A largely nonpolar patch ringed by polar groups poses a double problem: a binder must cover the aromatic and aliphatic side chains closely, while offering hydrogen bonds to the groups it strips of water. The site considered here, on an MPN domain-containing protein from Betaproteobacteria, is of this kind, and the binder is a nanobody. Every structure and binding verdict below comes from computation, with no experiment behind it.

Target sequence: MAALHLPARLRDRILTLAQKGYPEEVCGLLLGRQEADTVAVCDLHETRNVHPDRTADRFLIEPQDYLGAERAAVERGLQVVGVWHSHPDHPACPSATDLEFAWPGWSYPIVSVNSGVATELRSWRLDGEVFSEEEMFP

Starting nanobody: QVQLVESGGGLVQAGGSLRLSCVVSGSIGNVIRMGWYRQAPGKQRELVAAIYPVGYTEYVDSVKGRFTISKDNAKKTVYLQMNSLKPEDTADYFCNLRRYAGGIEDVWGQGTQVTVSS

The two are predicted to dock like this:
């Protein structure tokens, strides 16, 4: 019964950022609250994807960006609740690398950007050894 | 319900190494951090190392450079690699999971004894 409440204005912001970043992978942190099995997103915290070697790490979030997001969230009575990222020319499905770095309880929205156009946005949560898709609303 | 089971403790000579494992089973929930604590006889339980989202880690000063915490999602395991062990590292070591569950909750394993002889 995992679900993600992602207000339309924030969803549209993710889509815009993902398209602007094409053909590169881009990512960001989700600020919000955990309400039972629902992650309610209240804001985004932008991060810069470190340009990793493209072998194992499709994207990396610098500890300083994470700590900055945590500090910003605490000041507003929120918490970091997940990470979104884009898949240039690939489906909105998590990779093995995404699974390796997944954090329990977080939401992972993935936006597929095909030839510069965001075509699909799906969200995932770690469920044991695999990602399971969560419902996204509104 | 979540359970934490530690293993890998034992008797080792000073300067030696051990790797502790914590296997996590059951429903984990929304995890804030995972970590290792230790408790020597007559002392309070203290944080040794913690791992947070995005790979951020923290260590108590006395173990920095000697201990490394890590996790493996596929094996549902949290590790503590302990190198250059000293007699003062002798303690019961406990795996900890801090999570949201109607509030902030700590879940504990039963512990594994590490004894470092001089």
């Amino acid at each position: 019964m995992a679900a993600l409440h992602l207000p339309a204005r924030l969803r549209d912001r993710i889509l815009t950022l993902a398209q602007k970043g094409y053909p590169e992978e881009v990512c960001g942190l989700l600020l919000g609250r955990q309400e039972a099995d629902t992650v309610a997103v209240c804001d985004l915290h932008e991060t810069r994807n470190v340009h990793p070697d493209r072998t194992a790490d499709r994207f990396l979030i610098e500890p300083q960006d994470y700590l900055g997001a945590e500090r910003a969230a605490v000041e507003r009575g929120l918490q970091v609740v997940g990470v979104w990222h884009s898949h240039p020319d690939h489906p909105a499905c998590p990779s093995a690398t995404d699974l390796e770095f997944a954090w329990p309880g977080w939401s992972y929205p993935i936006v597929s950007v095909n030839s510069g156009v965001a075509t699909e946005l799906r969200s995932w949560r770690l469920d044991g050894e695999v990602f399971s898709e969560e419902e996204m609303f509104p | 319900q979540v359970q934490l089971v530690e293993s890998g403790g034992g008797l080792v000579q000073a300067g030696g190494s051990l790797r502790l494992s914590c296997v996590v089973s059951g429903s984990i929930g929304n995890v804030i951090r995972m970590g290792w604590y230790r408790q020597a006889p007559g002392k309070q339980r203290e944080l040794v190392a913690a791992i947070y989202p995005v790979g951020y880690t923290e260590y108590v000063d006395s173990v920095k450079g000697r201990f490394t915490i890590s996790k493996d999602n596929a094996k549902k395991t949290v590790y503590l690699q302990m190198n250059s062990l000293k007699p003062e590292d002798t303690a019961d070591y406990f795996c900890n999971l801090r999570r949201y569950a109607g509030g902030i909750e700590d879940v504990w394993g039963q512990g594994t004894q590490v004894t470092v002889s001089s």

Numbering runs sequentially along each chain, without an antibody scheme. At the outset, the nanobody's CDR2 loop lays Pro53 and Val54 against target Ile61, Tyr66, Trp103 and Trp106. In CDR1, the backbone of Val31 hydrogen-bonds to target Trp103, while framework residues Lys71 and Asn73 bond to the backbone of target Ala102. Edits always refer to the nanobody, and each mutant is compared with the parent, the best design so far.

Arg33Ser + Tyr56Phe is predicted to weaken binding. Without its hydroxyl, the CDR2 ring at position 56 moves from target Leu67 to Pro63 and Tyr66, and nanobody Ile28 loses target Pro104. Position 33 only grazes target Trp103 with either side chain. The lost CDR1 packing may contribute, but neither edit is tested alone.

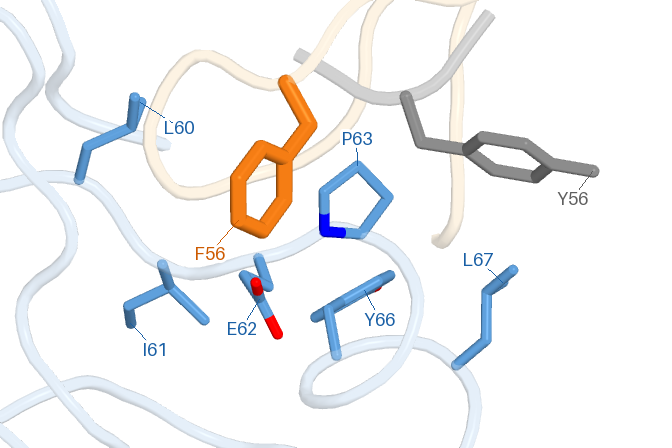
Tyr56Phe near target Pro63, Tyr66 and Leu67, with the old side chain gray, the new one orange and target residues blue. Each close-up shows one of several predicted models, with close polar atoms joined by dashes; the discussion ignores those that don't recur across predictions.

Gly29Tyr + Arg33Ser leaves predicted binding about the same. In CDR1, Gly29 merely brushes target Pro104 and Gly105, whereas tyrosine reaches target Asp37 with a hydrogen bond. Such a bond may do little more than replace one to water, or the serine may offset it. The parent stays.

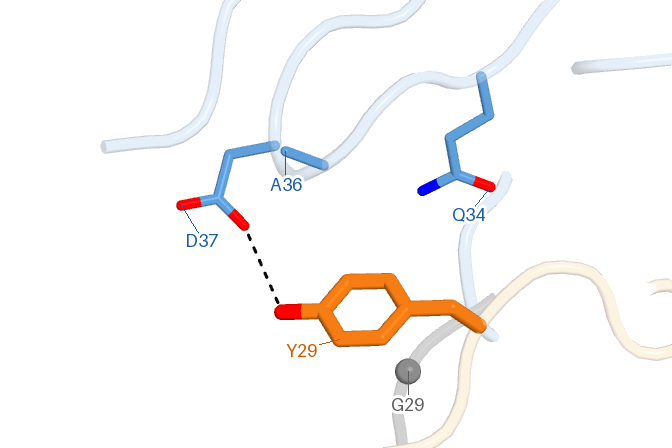
Gly29Tyr with target Gln34, Ala36 and Asp37.

Gly29Ser + Tyr52Leu is expected to be a much weaker binder. The mutant cannot be placed reliably on the target. Since Gly29 makes only glancing contact, as does CDR2 Tyr52 with target Trp103, the contacts do not explain so large a loss.

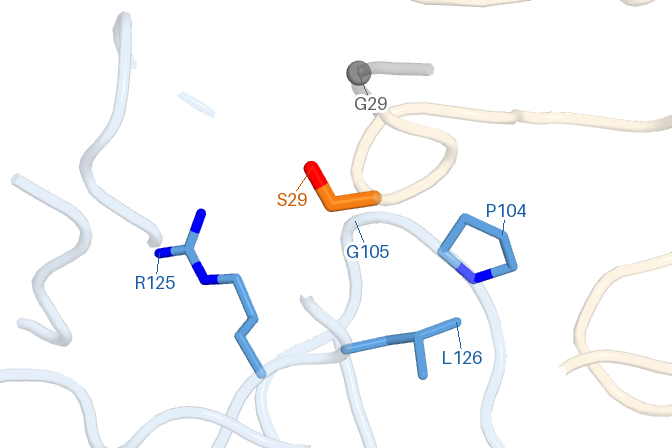
Gly29Ser laid onto the parent's pose, near target Pro104, Gly105, Arg125 and Leu126.

With Tyr56Phe + Ala101Pro, predicted binding is weaker. The phenylalanine keeps target Leu67 and adds Pro63, while position 101 in CDR3 makes no lasting contact before or after. Both mutants carrying Phe56 so far fall behind, hinting that this edit is unhelpful in the starting background.

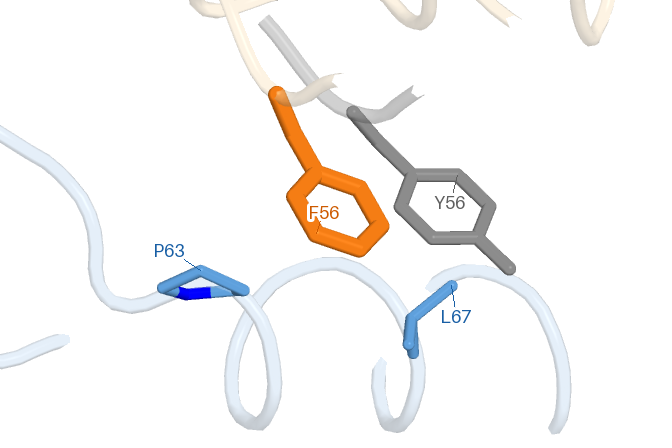
Tyr56Phe with target Pro63 and Leu67.

Val54Pro + Tyr100Gln is far less likely to bind, by the model, and yields no dependable complex. In the parent, Val54 rests on target Ile61, Tyr66 and Trp106, and CDR3 Tyr100 both touches and hydrogen-bonds to target Gln79. A second consecutive proline may distort CDR2, though losing the CDR3 ring could also matter.

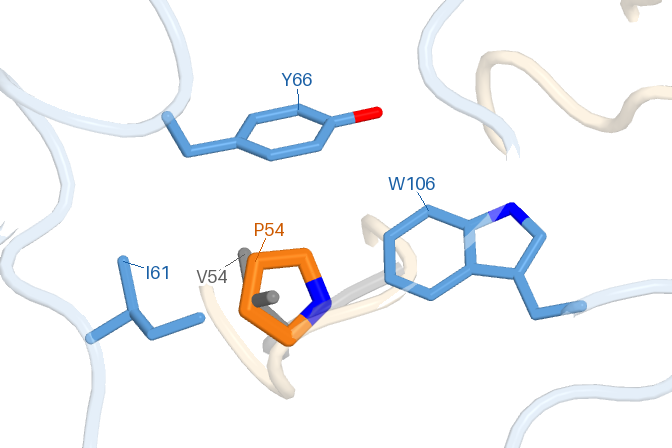
Val54Pro with target Ile61, Tyr66 and Trp106.

Ile28Val + Ile51His is predicted to weaken binding greatly. The shorter Val28 lets go of target Pro104. In CDR2, His51 meets target Phe101 and hydrogen-bonds to Trp103, which isoleucine only skims. Meanwhile the interface shifts: the nanobody's Val31 backbone trades target Trp103 for Trp106, Pro53 leaves target Tyr66, and Asn73 loses its bond to target Ala102. The new contacts apparently fail to repay those displaced.

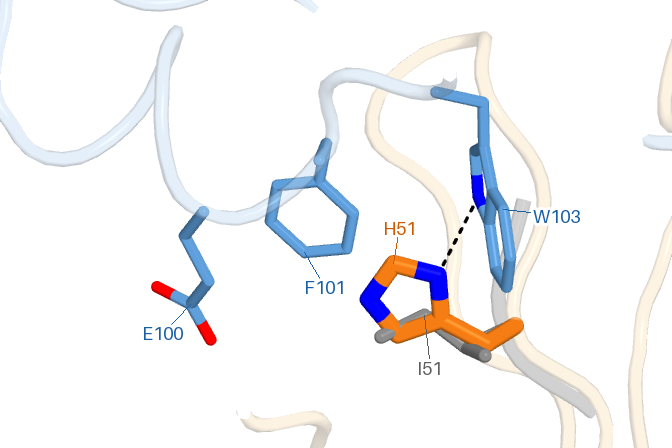
Ile51His with target Glu100, Phe101 and Trp103, the parent laid onto the new pose.

Gly29Tyr + Val54Leu + Tyr56Phe + Ala101Pro is expected to be a stronger binder and becomes the parent. Leu54 keeps valine's target partners, Ile61, Tyr66 and Trp106, and Phe56 leaves target Leu67 to lie along Ile61, Glu62, Pro63 and Tyr66. Tyr29 leans on target Gln34 and bonds to Asp37, and the nanobody's Asn30 backbone gains a bond to that same glutamine. Pro101 has no stable partner. Because Tyr56Phe + Ala101Pro alone is unfavorable, the gain depends on adding Tyr29, Leu54 or both. Leucine's extra carbon plausibly fills the hydrophobic hollow better and helps seat the nearby ring.

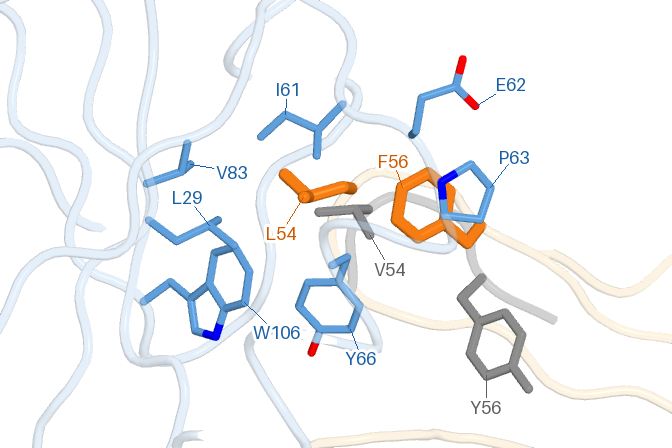
Val54Leu + Tyr56Phe with target Ile61, Glu62, Pro63, Tyr66 and Trp106.

For Leu54Phe + Phe56Val, predicted binding is weaker. Phe54 retains leucine's partners and also reaches target Leu29 and Val83, but Val56 holds only target Pro63. Extra contact in the hollow seems not to compensate for uncovering the surface beside it, or the ring may itself fit poorly.

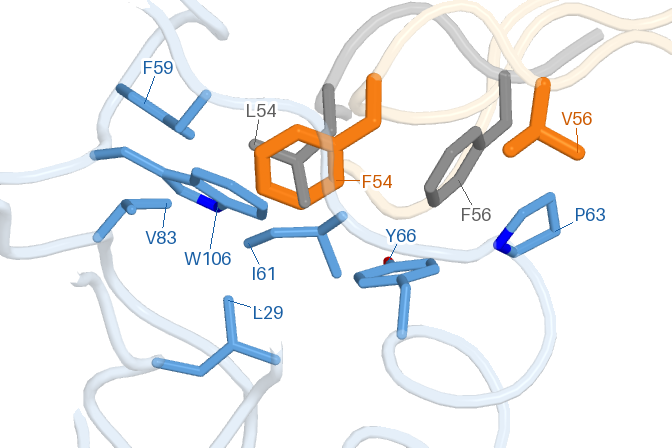
Leu54Phe + Phe56Val with target Leu29, Ile61, Pro63, Tyr66, Val83 and Trp106.

Asn30Leu + Leu54Trp is much less likely to bind, by the model, which finds no convincing placement. A leucine side chain cannot reproduce asparagine's hydrogen bond to the backbone of target Gln34, and tryptophan may be too bulky for the hollow. Either could account for the loss.

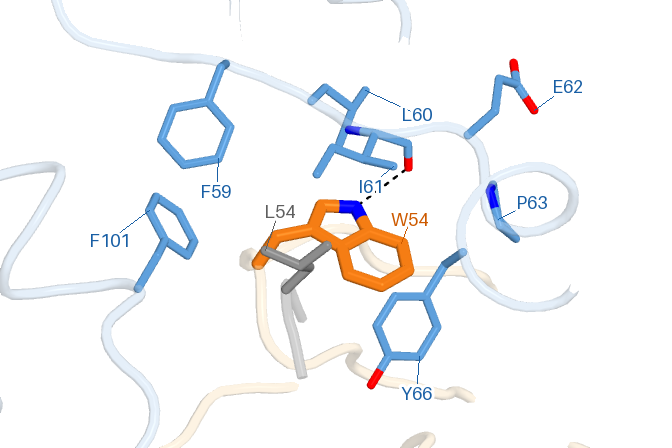
Leu54Trp with target Phe59, Ile61, Tyr66 and Phe101.

Tyr29Ala + Arg33Ile + Pro53Ala + Tyr100Glu is expected to be a far weaker binder, and its bound geometry is uncertain. The edits remove the tyrosine that meets target Gln34 and Asp37, and the proline nestled among target Tyr66, Trp103 and Trp106. They also replace Tyr100, now resting on target Val74 and Leu78, with a carboxylate that target Glu70 might repel. The blame cannot be apportioned.

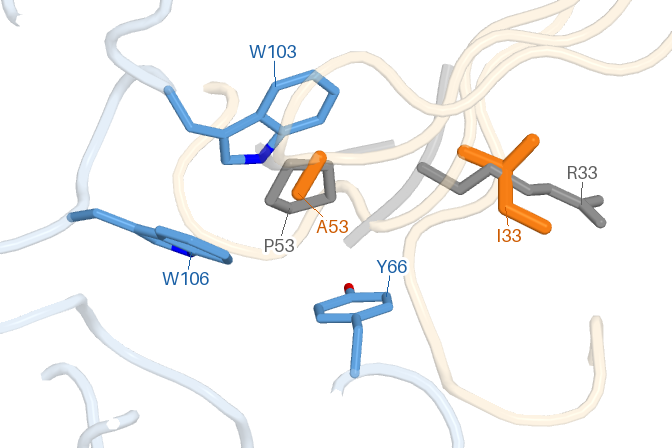
Pro53Ala + Arg33Ile with target Tyr66, Trp103 and Trp106.

Val31Leu + Tyr100Arg is predicted to strengthen binding, and both edits are carried forward. Leu31 preserves the backbone bond to target Trp103 and adds nonpolar contact with that residue and Pro104. Arg100 gives up tyrosine's bond to the backbone of target Val74, but stays against that residue and forms a salt bridge with target Glu70. Nanobody Asn30 gains a bond to target Gln79, while nanobody Met34 loses target Pro104. Fuller packing, charge pairing or both may be responsible.

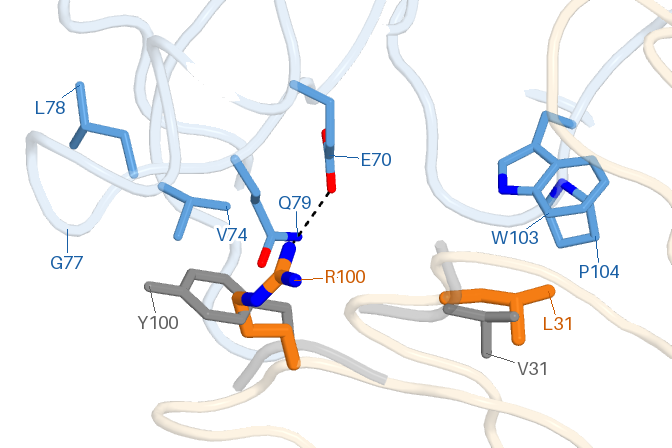
Val31Leu + Tyr100Arg with target Glu70, Val74, Trp103 and Pro104.

Tyr29Met + Met34Ile + Phe56Trp + Arg100Thr gives weaker predicted binding. Met29 loses the hydrogen bond to target Asp37, and Thr100 reaches neither target Glu70 nor Val74. Ile34 still touches target Trp103, but Trp56, despite its size, keeps only target Pro63 and Tyr66. Several losses probably add up.

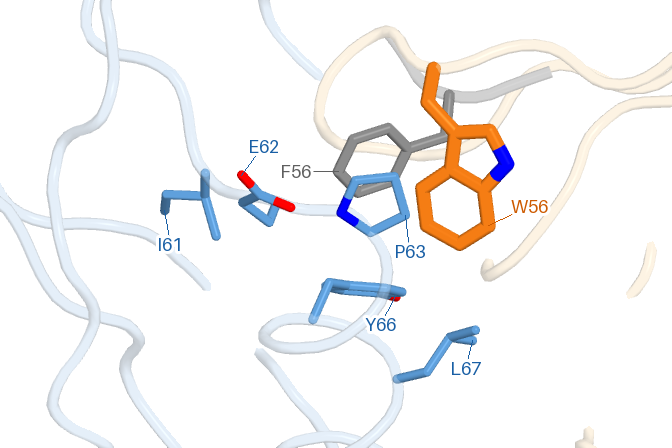
Phe56Trp with target Ile61, Glu62, Pro63, Tyr66 and Leu67.

Arg100Tyr + Ile104Pro is more likely to bind, by the model, and becomes the parent. The restored tyrosine exchanges the salt bridge for broad contact with target Glu70, Val74 and Gln79 and a hydrogen bond to the backbone of Val80. Nanobody Met34 regains target Pro104, although Tyr29 loses its bond to target Asp37. The nanobody's own position 104 makes no persistent contact as either residue, so any benefit from proline is presumably indirect, perhaps through shaping CDR3. Since predictions improve on swapping tyrosine and arginine in both directions, each time alongside another edit, neither is shown to be superior.

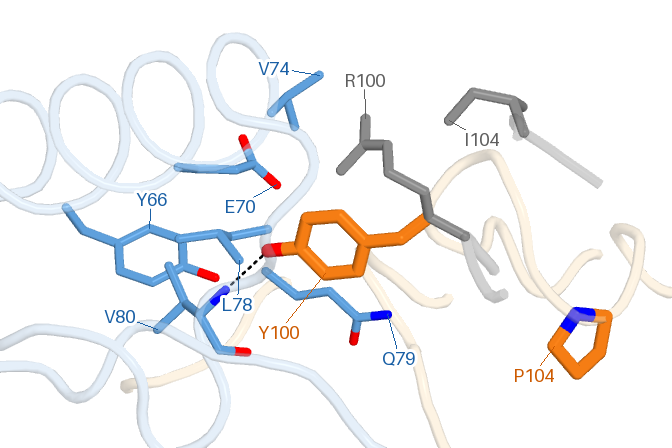
Arg100Tyr + Ile104Pro with target Glu70, Val74, Gln79 and Val80.

With Leu31Phe + Arg33Gln + Leu54Ile + Tyr100Phe, predicted binding is much weaker. Phe31 keeps the backbone bond to target Trp103 but no longer lies against it, and position 33 remains marginal. Ile54, branched nearer the backbone than leucine, loses target Trp106. Phe100 lacks the hydroxyl, drops the bond to target Val80 and retains only Gln79. Together these suggest that shape and polar detail matter even in conservative exchanges.

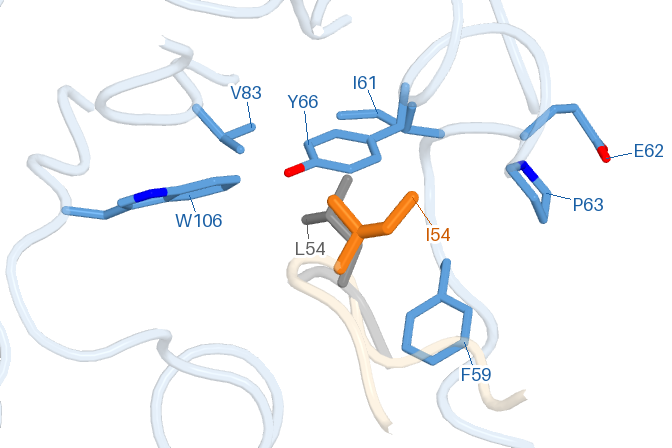
Leu54Ile with target Ile61, Tyr66, Val83 and Trp106.

Ile28Val + Pro53Leu is predicted to weaken binding sharply, leaving no trustworthy pose. In the parent, Ile28 touches target Pro104, and Pro53 fits among target Tyr66, Trp103 and Trp106. Leucine may spoil that compact fit, but Ile28Val also appears in an earlier large loss and remains a suspect.

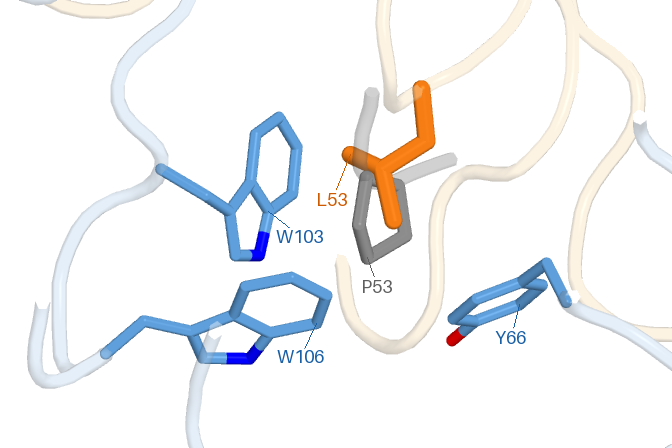
Pro53Leu with target Tyr66, Trp103 and Trp106.

The best design overall carries Gly29Tyr + Val31Leu + Val54Leu + Tyr56Phe + Ala101Pro + Ile104Pro. Its interface is modelled with confidence, and it is expected to be a far stronger binder than the starting nanobody.

Final sequence: QVQLVESGGGLVQAGGSLRLSCVVSGSIYNLIRMGWYRQAPGKQRELVAAIYPLGFTEYVDSVKGRFTISKDNAKKTVYLQMNSLKPEDTADYFCNLRRYPGGPEDVWGQGTQVTVSS

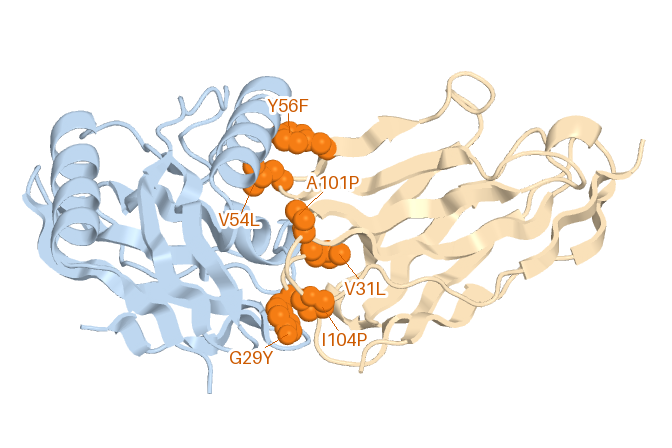
The final complex, with the target pale blue, the nanobody pale orange and side chains that differ from the start as orange spheres.

The predictions favor closely fitted nonpolar cover for target Tyr66, Trp103, Trp106 and their neighbors. On the nanobody, that means compact proline at 53, leucine at 54 paired with phenylalanine at 56, and isoleucine at 28, leucine at 31 and methionine at 34 over target Trp103 and Pro104. Hydrogen bonds surround this core, from the Leu31 backbone to target Trp103, from Asn30 to target Gln79, and from Lys71 and Asn73 to target Ala102. At the rim, the favored designs have tyrosine at 29 and a long side chain with a polar tip, tyrosine or arginine, at 100. Although the evidence comes from combined edits, the predictions disfavor replacing Pro53, shortening Ile28, putting proline, isoleucine or an aromatic ring at 54, and gaining new contacts at the cost of established backbone hydrogen bonds.